The target was a bacterial EthD family reductase.

Target sequence: MGNYTMVVFTSPVEGREDDYNDWYDNQHLGDVIAAAGFDRAERLRLTDIGTPTAGLHRYLALYQVETDDPESAWKGLLAAAGTDAMPMSDAIDLEKSSIGLFETITERRADR

Starting binder sequence: QLDPEAMERALREAYERVPDDPRLARQYETALRMLRRYRERREEGLPPDPGLFLIYFNVFLRRVEKVVRERRAAQ

Predicted structure:
């Protein structure tokens, strides 16, 4: 049993950012959760704070699950993407995206 | 490990079912670019990471199937 985060850096197709965000926020996050069995998800936007490294995507999605079978999450995503269960917008630029499944190895909370 | 020749053949055979759809034509060209990048990375000794290519590959094949179904339903 472990805690896993699927980390997905993505970009909109040029000129399609509003369509991309609308689809992602209102449909895609939920479809990924359902298809891959994630417990929760969030989307993040890169800020200018700290002069971020060149080449980073402006958008990031994190999907989290506690499981003893993390590979089934990847298989669920692959099986669903592009089906009626997970329609894929033309506004996402998959060619310029990055994905990885990470395992939590250390966790520390602030002392308060 | 992926078989790039078999995947390229599958992409071509799928696209040839609906070759007159300009949206699918652009998507087919993108899939071939991603497959070419995968081959080039392997030849340069870079790690084979097919993750997003596999997603795009399956999405493309399913888009072709959807167009085929829609055309048959309209007959």
């Amino acid at each position: 049993m472990g805690n896993y985060t699927m980390v997905v850096f993505t970009s909109p197709v040029e000129g399609r950012e509003d369509d991309y965000n609308d689809w992602y926020d209102n449909q895609h996050l939920g479809d990924v959760i359902a298809a891959a069995g994630f417990d929760r998800a969030e989307r993040l936007r890169l800020t200018d704070i700290g002069t971020p490294t060149a080449g980073l995507h402006r958008y990031l999605a994190l999907y989290q699950v506690e499981t003893d079978d993390p590979e089934s999450a990847w298989k669920g995503l692959l099986a669903a993407a592009g089906t009626d269960a997970m329609p894929m917008s033309d506004a996402i630029d998959l060619e310029k995206s990055s994905i990885g499944l990470f395992e939590t190895i250390t966790e520390r909370r602030a002392d308060r | 490990q992926l078989d790039p020749e078999a995947m390229e053949r599958a992409l071509r055979e799928a696209y040839e079912r609906v070759p007159d759809d300009p949206r699918l034509a652009r998507q087919y060209e993108t899939a071939l670019r991603m497959l070419r990048r995968y081959r080039e990375r392997r030849e340069e000794g870079l790690p084979p990471d097919p993750g997003l290519f596999l997603i795009y590959f399956n999405v493309f094949l399913r888009r072709v199937e959807k167009v085929v179904r829609e055309r048959r339903a309209a007959q």

All structures and outcomes described here were predicted by computation, and none was measured experimentally.

## Mutant 1: L54W and V59N

The L54W/V59N mutant was predicted to lose much of its affinity for the target. In the starting design, which served as the first template, both residues lay on helix 3, where L54 grazed target W74 and L78 while V59 rested against target A81 and M88. The mutant could not be placed reliably. A bulky indole and a polar amide may each have suited these nonpolar surroundings poorly.

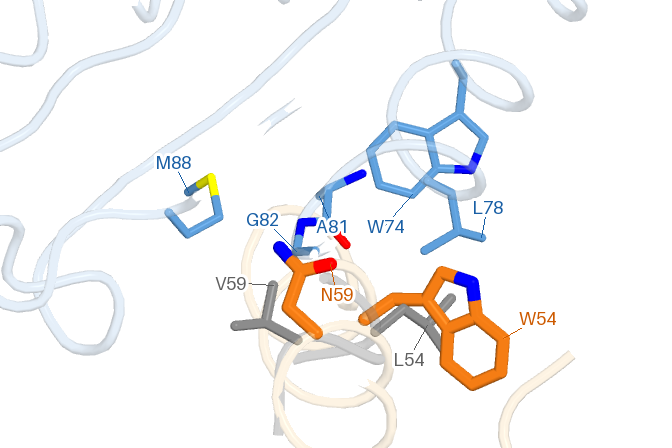
L54W and V59N, overlaid on the template pose near target W74, L78, A81 and M88, with old side chains gray, new ones orange and target residues blue. The close-ups each come from a single predicted structure, whose polar contacts are dashed; the text follows the consensus of the predictions, so the two can differ.

## Mutant 2: T30L

With T30L, predicted binding weakened. Leucine lay against target E95 from helix 2, as threonine had, but the binder shifted. Its Y56 gained hydrogen bonds to the backbone of target L94 and E95, while contacts from M34 to target E95, L52 to target S98 and I55 to target W74 disappeared. The larger side chain may have displaced the helices.

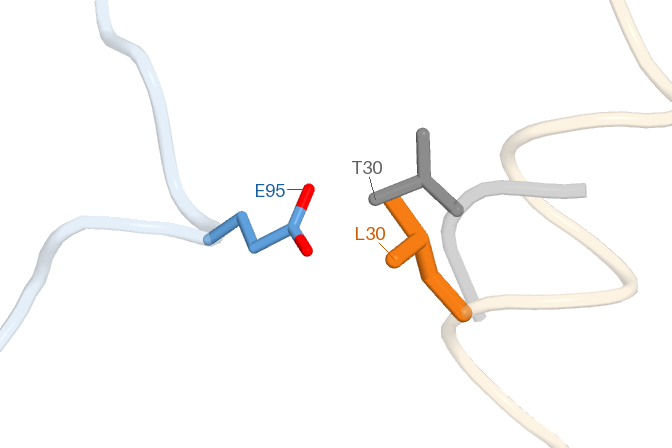
T30L beside target E95.

## Mutant 3: I55F and Y56W

Following I55F and Y56W, the binder was expected to bind more weakly. On helix 3, I55 had contacted target W74 and L77, and Y56 had leaned on target L94. No dependable binding arrangement emerged. Enlarging adjacent side chains may have crowded the interface, although their effects could not be separated.

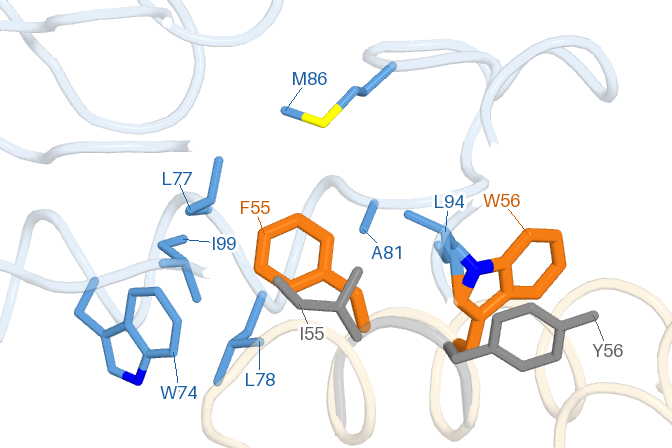
I55F and Y56W near target W74, L77 and L94.

## Mutant 4: Q27M, L54R and R62L

Q27M, L54R and R62L likely made a poorer binder than the template. Binder R62, on helix 3, had hydrogen-bonded to the backbone of target L78, A79 and A81, where a target helix ends. Leucine still touched target G82 and T83 but could not donate those bonds, a plausible cost that a new bond from N58 to target L78 did not offset. M27 lost a faint contact with target D90, and R54 only brushed target L78.

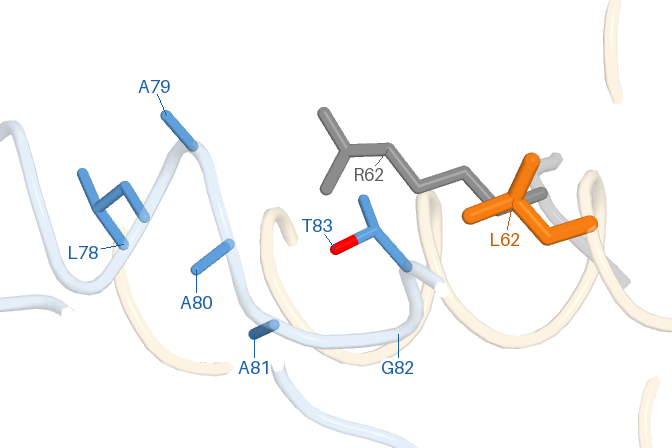
R62L beside target residues L78 to T83.

## Mutant 5: M34N and R37H

For M34N and R37H, the prediction was that binding deteriorated. Both helix 2 residues had faced target E95, M34 closely and R37 marginally, and the mutant found no well-defined position. Shortening both side chains and removing a positive charge near the glutamate may have loosened this edge of the interface.

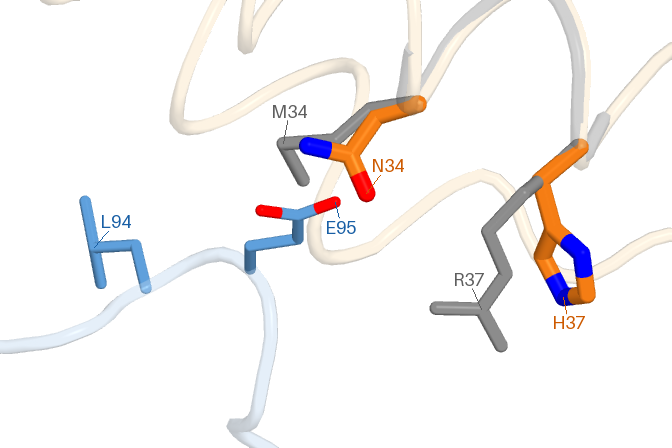
M34N and R37H, overlaid on the template pose near target L94 and E95.

## Mutant 6: L52I

The L52I mutant was predicted to gain affinity and became the template. Isoleucine, early in helix 3, covered target S97, S98 and I99 just as leucine had. Farther along, binder N58 gained a hydrogen bond to the backbone of target L78, and R62 settled against target A79. Branching nearer the main chain may have seated the helix better.

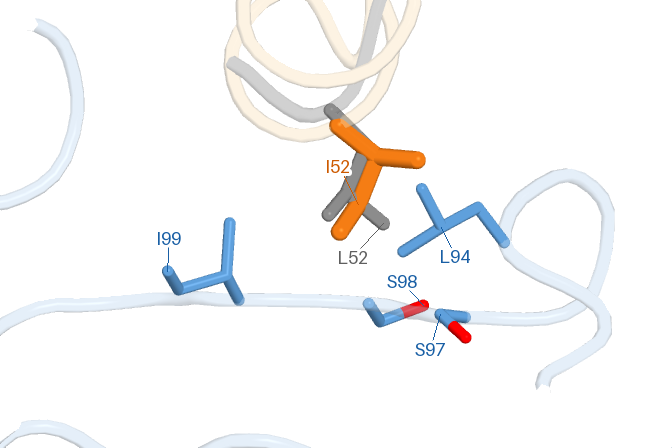
L52I beside target L94, S97, S98 and I99.

## Mutant 7: T30K and R62S

With T30K and R62S, modelled binding weakened sharply. Despite its complementary charge, K30 scarcely reached target E95, against which threonine had rested. S62 touched only target G82, apparently too short to retain the arginine's hydrogen bonds to the target backbone.

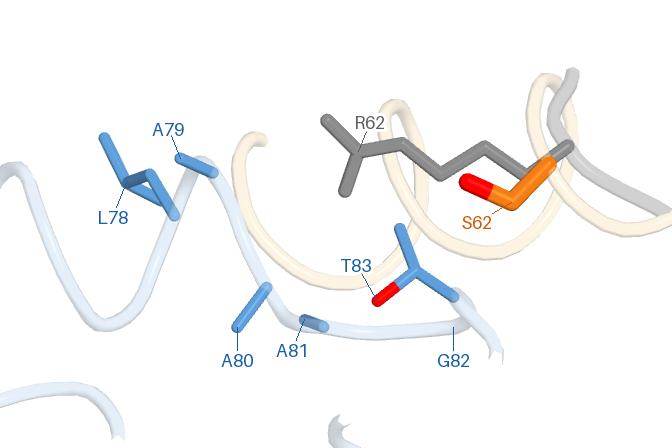
R62S beside target residues L78 to T83.

## Mutant 8: R23F, I52V and R63N

Following R23F, I52V and R63N, the binder was expected to bind far more weakly. R23 on helix 2 and R63 on helix 3 had both formed salt bridges with target D90, and R63 had also bonded to the backbone of target M88. Neither uncharged replacement held a lasting contact. The smaller V52 kept target S97 but lost S98 and I99, so both charge pairing and coverage probably suffered.

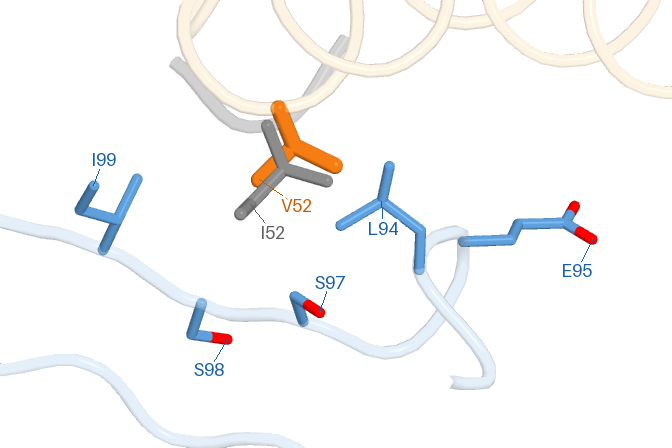
I52V near target S97, S98 and I99.

## Mutant 9: G51M and R63L

G51M and R63L likely made a much poorer binder, and its placement was uncertain. Binder G51, on helix 3, had lightly touched target W74 and I99, where methionine may have lacked room. Leucine could reproduce neither the salt bridge from R63 to target D90 nor its hydrogen bond to target M88.

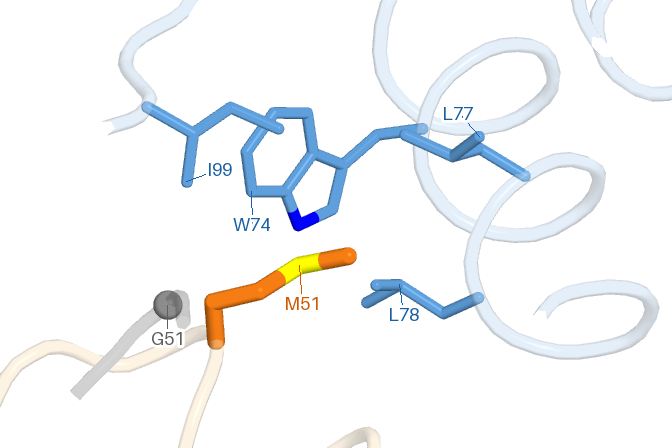
G51M near target W74, L77, L78 and I99.

## Mutant 10: I55F

For I55F alone, the prediction was that binding deteriorated greatly. Isoleucine had contacted target W74, whereas the phenyl ring spread across the hydrophobic target residues L77, A81, M86, M88 and L94. However, binder I52 lost target S98, R62 lost its close fit with target A79, and R63 lost its hydrogen bond to target M88. The ring may have been accommodated at its neighbours' expense.

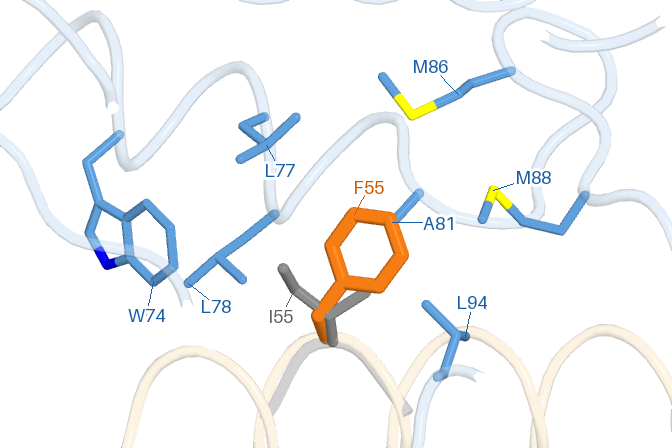
I55F among target W74, L77, A81, M86, M88 and L94.

## Mutant 11: R33Y

The R33Y mutant was predicted to lose much of its affinity, and no trustworthy complex was obtained. R33 on helix 2 had formed a salt bridge with target E95, which neutral tyrosine could not do. As the only mutation, it suggested that this charge pair helped to anchor the binder.

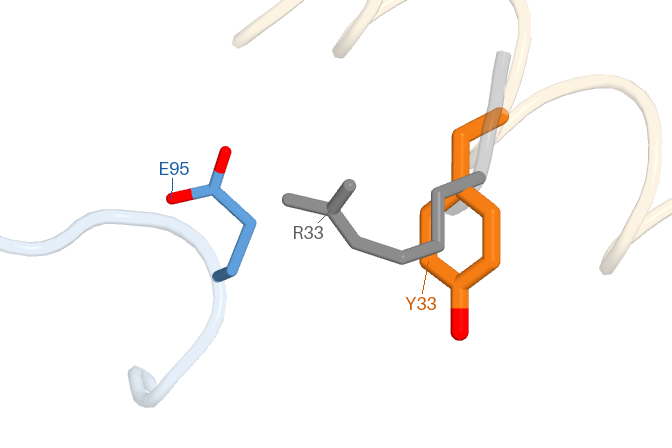
R33Y beside target E95.

## Mutant 12: G51V and R62Q

With G51V and R62Q, computed binding weakened. V51 pressed more fully against target W74 and I99, but binder I52, I55 and V59 lost contact with target S98, W74 and A81, respectively. Q62 touched only target G82 and, although able to donate hydrogen bonds, made none of those that arginine had. Either change could have been responsible.

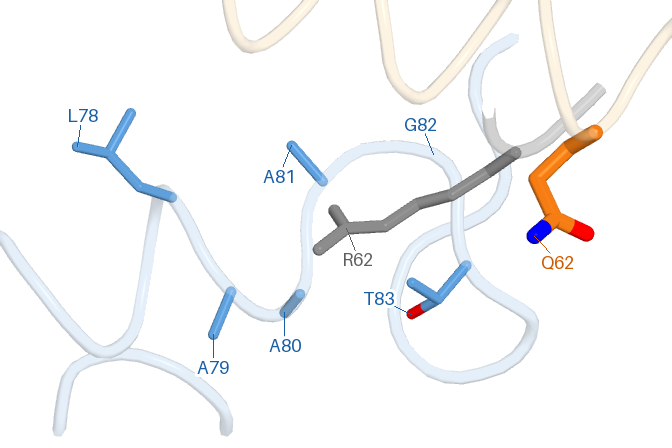
R62Q beside target residues L78 to T83.

## Mutant 13: I52L and R62P

Following I52L and R62P, the binder was expected to bind far more weakly. L52 retained only target I99, and P62, which cannot donate hydrogen bonds and tends to distort helices, made no persistent contact. The binder moved, breaking the salt bridge from R33 to target E95 and bringing R23 near the like-charged target R16.

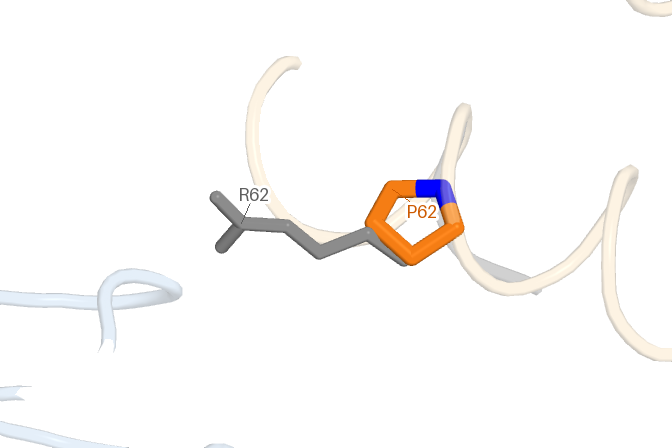
R62P, with the template binder overlaid on the mutant pose and no target residue near enough to be drawn.

## Mutant 14: I55F, N58A and R62N

I55F, N58A and R62N likely made a better binder, and together they were carried into the template. F55 filled the same hydrophobic patch as in mutant 10 and also reached target L78 and I99. A58 traded a backbone hydrogen bond for nonpolar contact with target L78, while N62 preserved the arginine's bonds to target L78, A79 and A81. Binder K66 gained a salt bridge with target D84, as R63 lost its own with target D90. Since I55F alone had fared badly, the smaller neighbours may have let the ring settle, though neither was tested separately.

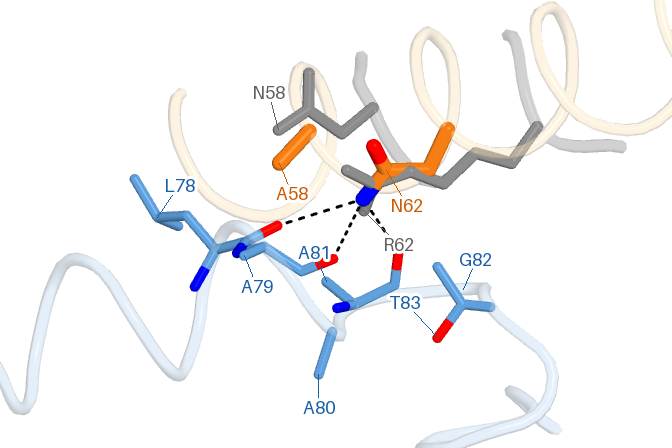
R62N and N58A beside target residues L78 to T83.

## Mutant 15: F55Y

For F55Y, the prediction was that binding deteriorated. Tyrosine kept the ring's contacts except that with target I99. Its hydroxyl gained no hydrogen bond to the target and was probably costly to bury among leucines and methionines.

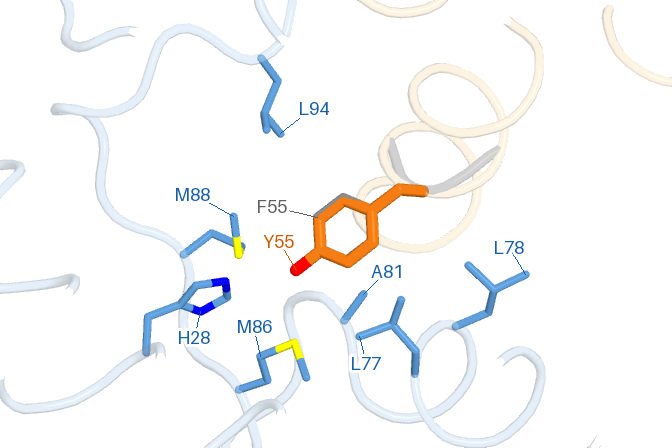
F55Y among target H28, L77, L78, M86, M88 and L94.

## Mutant 16: M34Y

The M34Y mutant was predicted to lose much of its affinity. Tyrosine kept the methionine's contact with target E95 and added hydrogen bonds to the backbone of target L94 and E95, but binder I52 came away from target L94 and S98. The rigid ring may have propped the interface open, although the contacts hardly explained so large a decline.

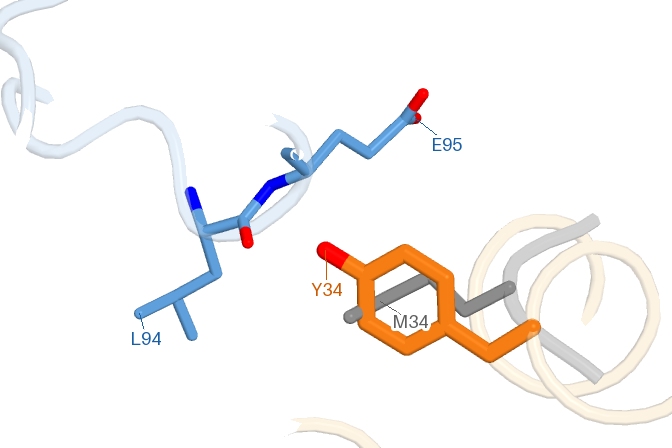
M34Y beside target L94 and E95.

## Mutant 17: D49S, I52N and L54M

With D49S, I52N and L54M, predicted binding weakened. In the loop before helix 3, S49 lost the aspartate's contact with target S98. N52 hydrogen-bonded to the backbone of target S97 but gave up L94, S98 and I99, and M54 only skimmed target W74, against which leucine had rested. The new polar bond apparently did not repay the lost packing.

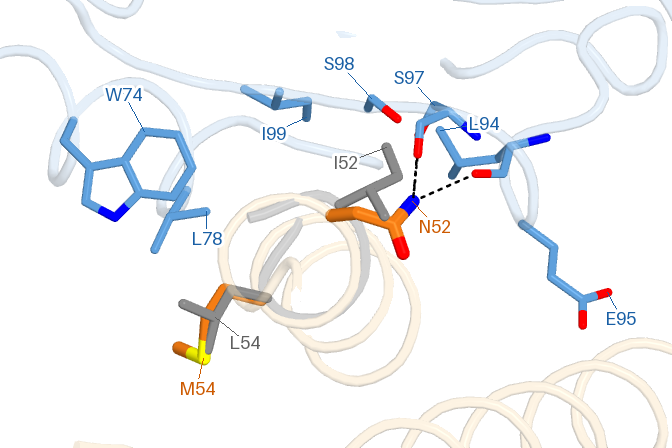
I52N and L54M near target W74, L78, L94 and S97 to I99.

## Mutant 18: P50A and L54Q

Following P50A and L54Q, the binder was expected to bind more strongly, and it became the template. Q54 stayed against target W74 and added a hydrogen bond to it. Position 50, at the start of helix 3, had no sustained target contact before or after, so any contribution from alanine was probably indirect. The gain could not be assigned to either mutation alone.

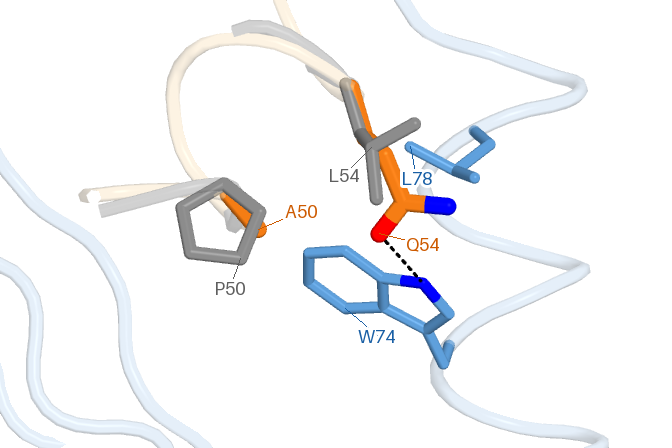
L54Q and P50A near target W74 and L78.

## Mutant 19: Q54V

Q54V likely left the binder on par with the template, which was retained. Valine gave up the hydrogen bond but lay against both target W74 and L78, while binder F55 lost its contact with target L78. The hydrogen bond therefore appeared dispensable, perhaps because nonpolar contact could replace it.

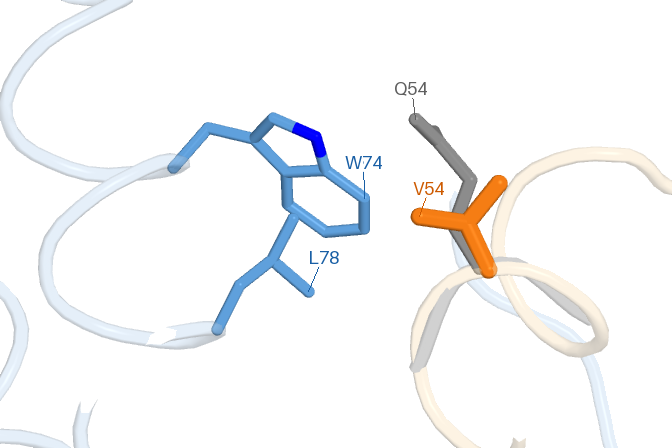
Q54V beside target W74 and L78.

## The final design

The best design was mutant 18, which carried P50A, I52 in place of L52, L54Q, I55F, N58A and R62N. Its interface was modelled with confidence, and it was predicted to bind far better than the starting design.

Final binder sequence: QLDPEAMERALREAYERVPDDPRLARQYETALRMLRRYRERREEGLPPDAGIFQFYFAVFLNRVEKVVRERRAAQ

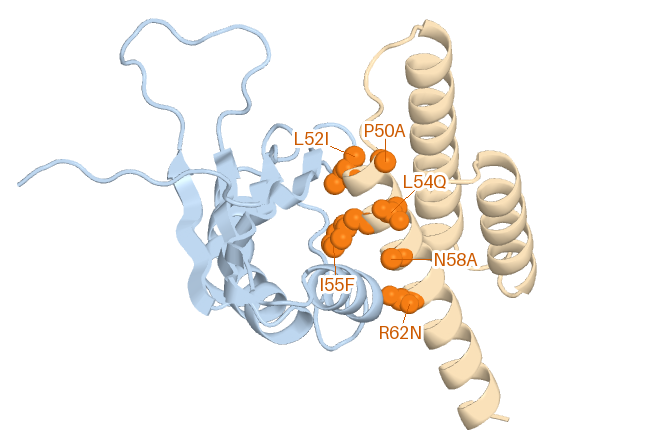
The final complex, with the target pale blue, the binder pale orange and side chains that differ from the start shown as orange spheres.

The predictions favored a hydrophobic centre on binder helix 3. Isoleucine at 52 covered target L94 and S97 to I99, and phenylalanine at 55 occupied the patch formed by target L77, L78, A81, M86 and M88, flanked by Y56 and V59. Phenylalanine was favored only in the company of A58 and N62. Position 62 appeared to need a donor able to reach the backbone of target L78, A79 and A81, as arginine and asparagine did, while position 54 accepted either glutamine or valine beside target W74.

Around this centre, the favored design paired positive side chains with the target's acidic residues: R23 with D90, R33 with E95 and K66 with D84. Binder T30, M34 and R37 also gathered around target E95. The predictions argued against removing the charge at 33, placing leucine at 30 or tyrosine at 34, and adding a hydroxyl to the ring at 55. Less directly, they disfavored larger residues at 51 and smaller or polar ones at 52. Added contacts were often not enough when they disturbed those already in place.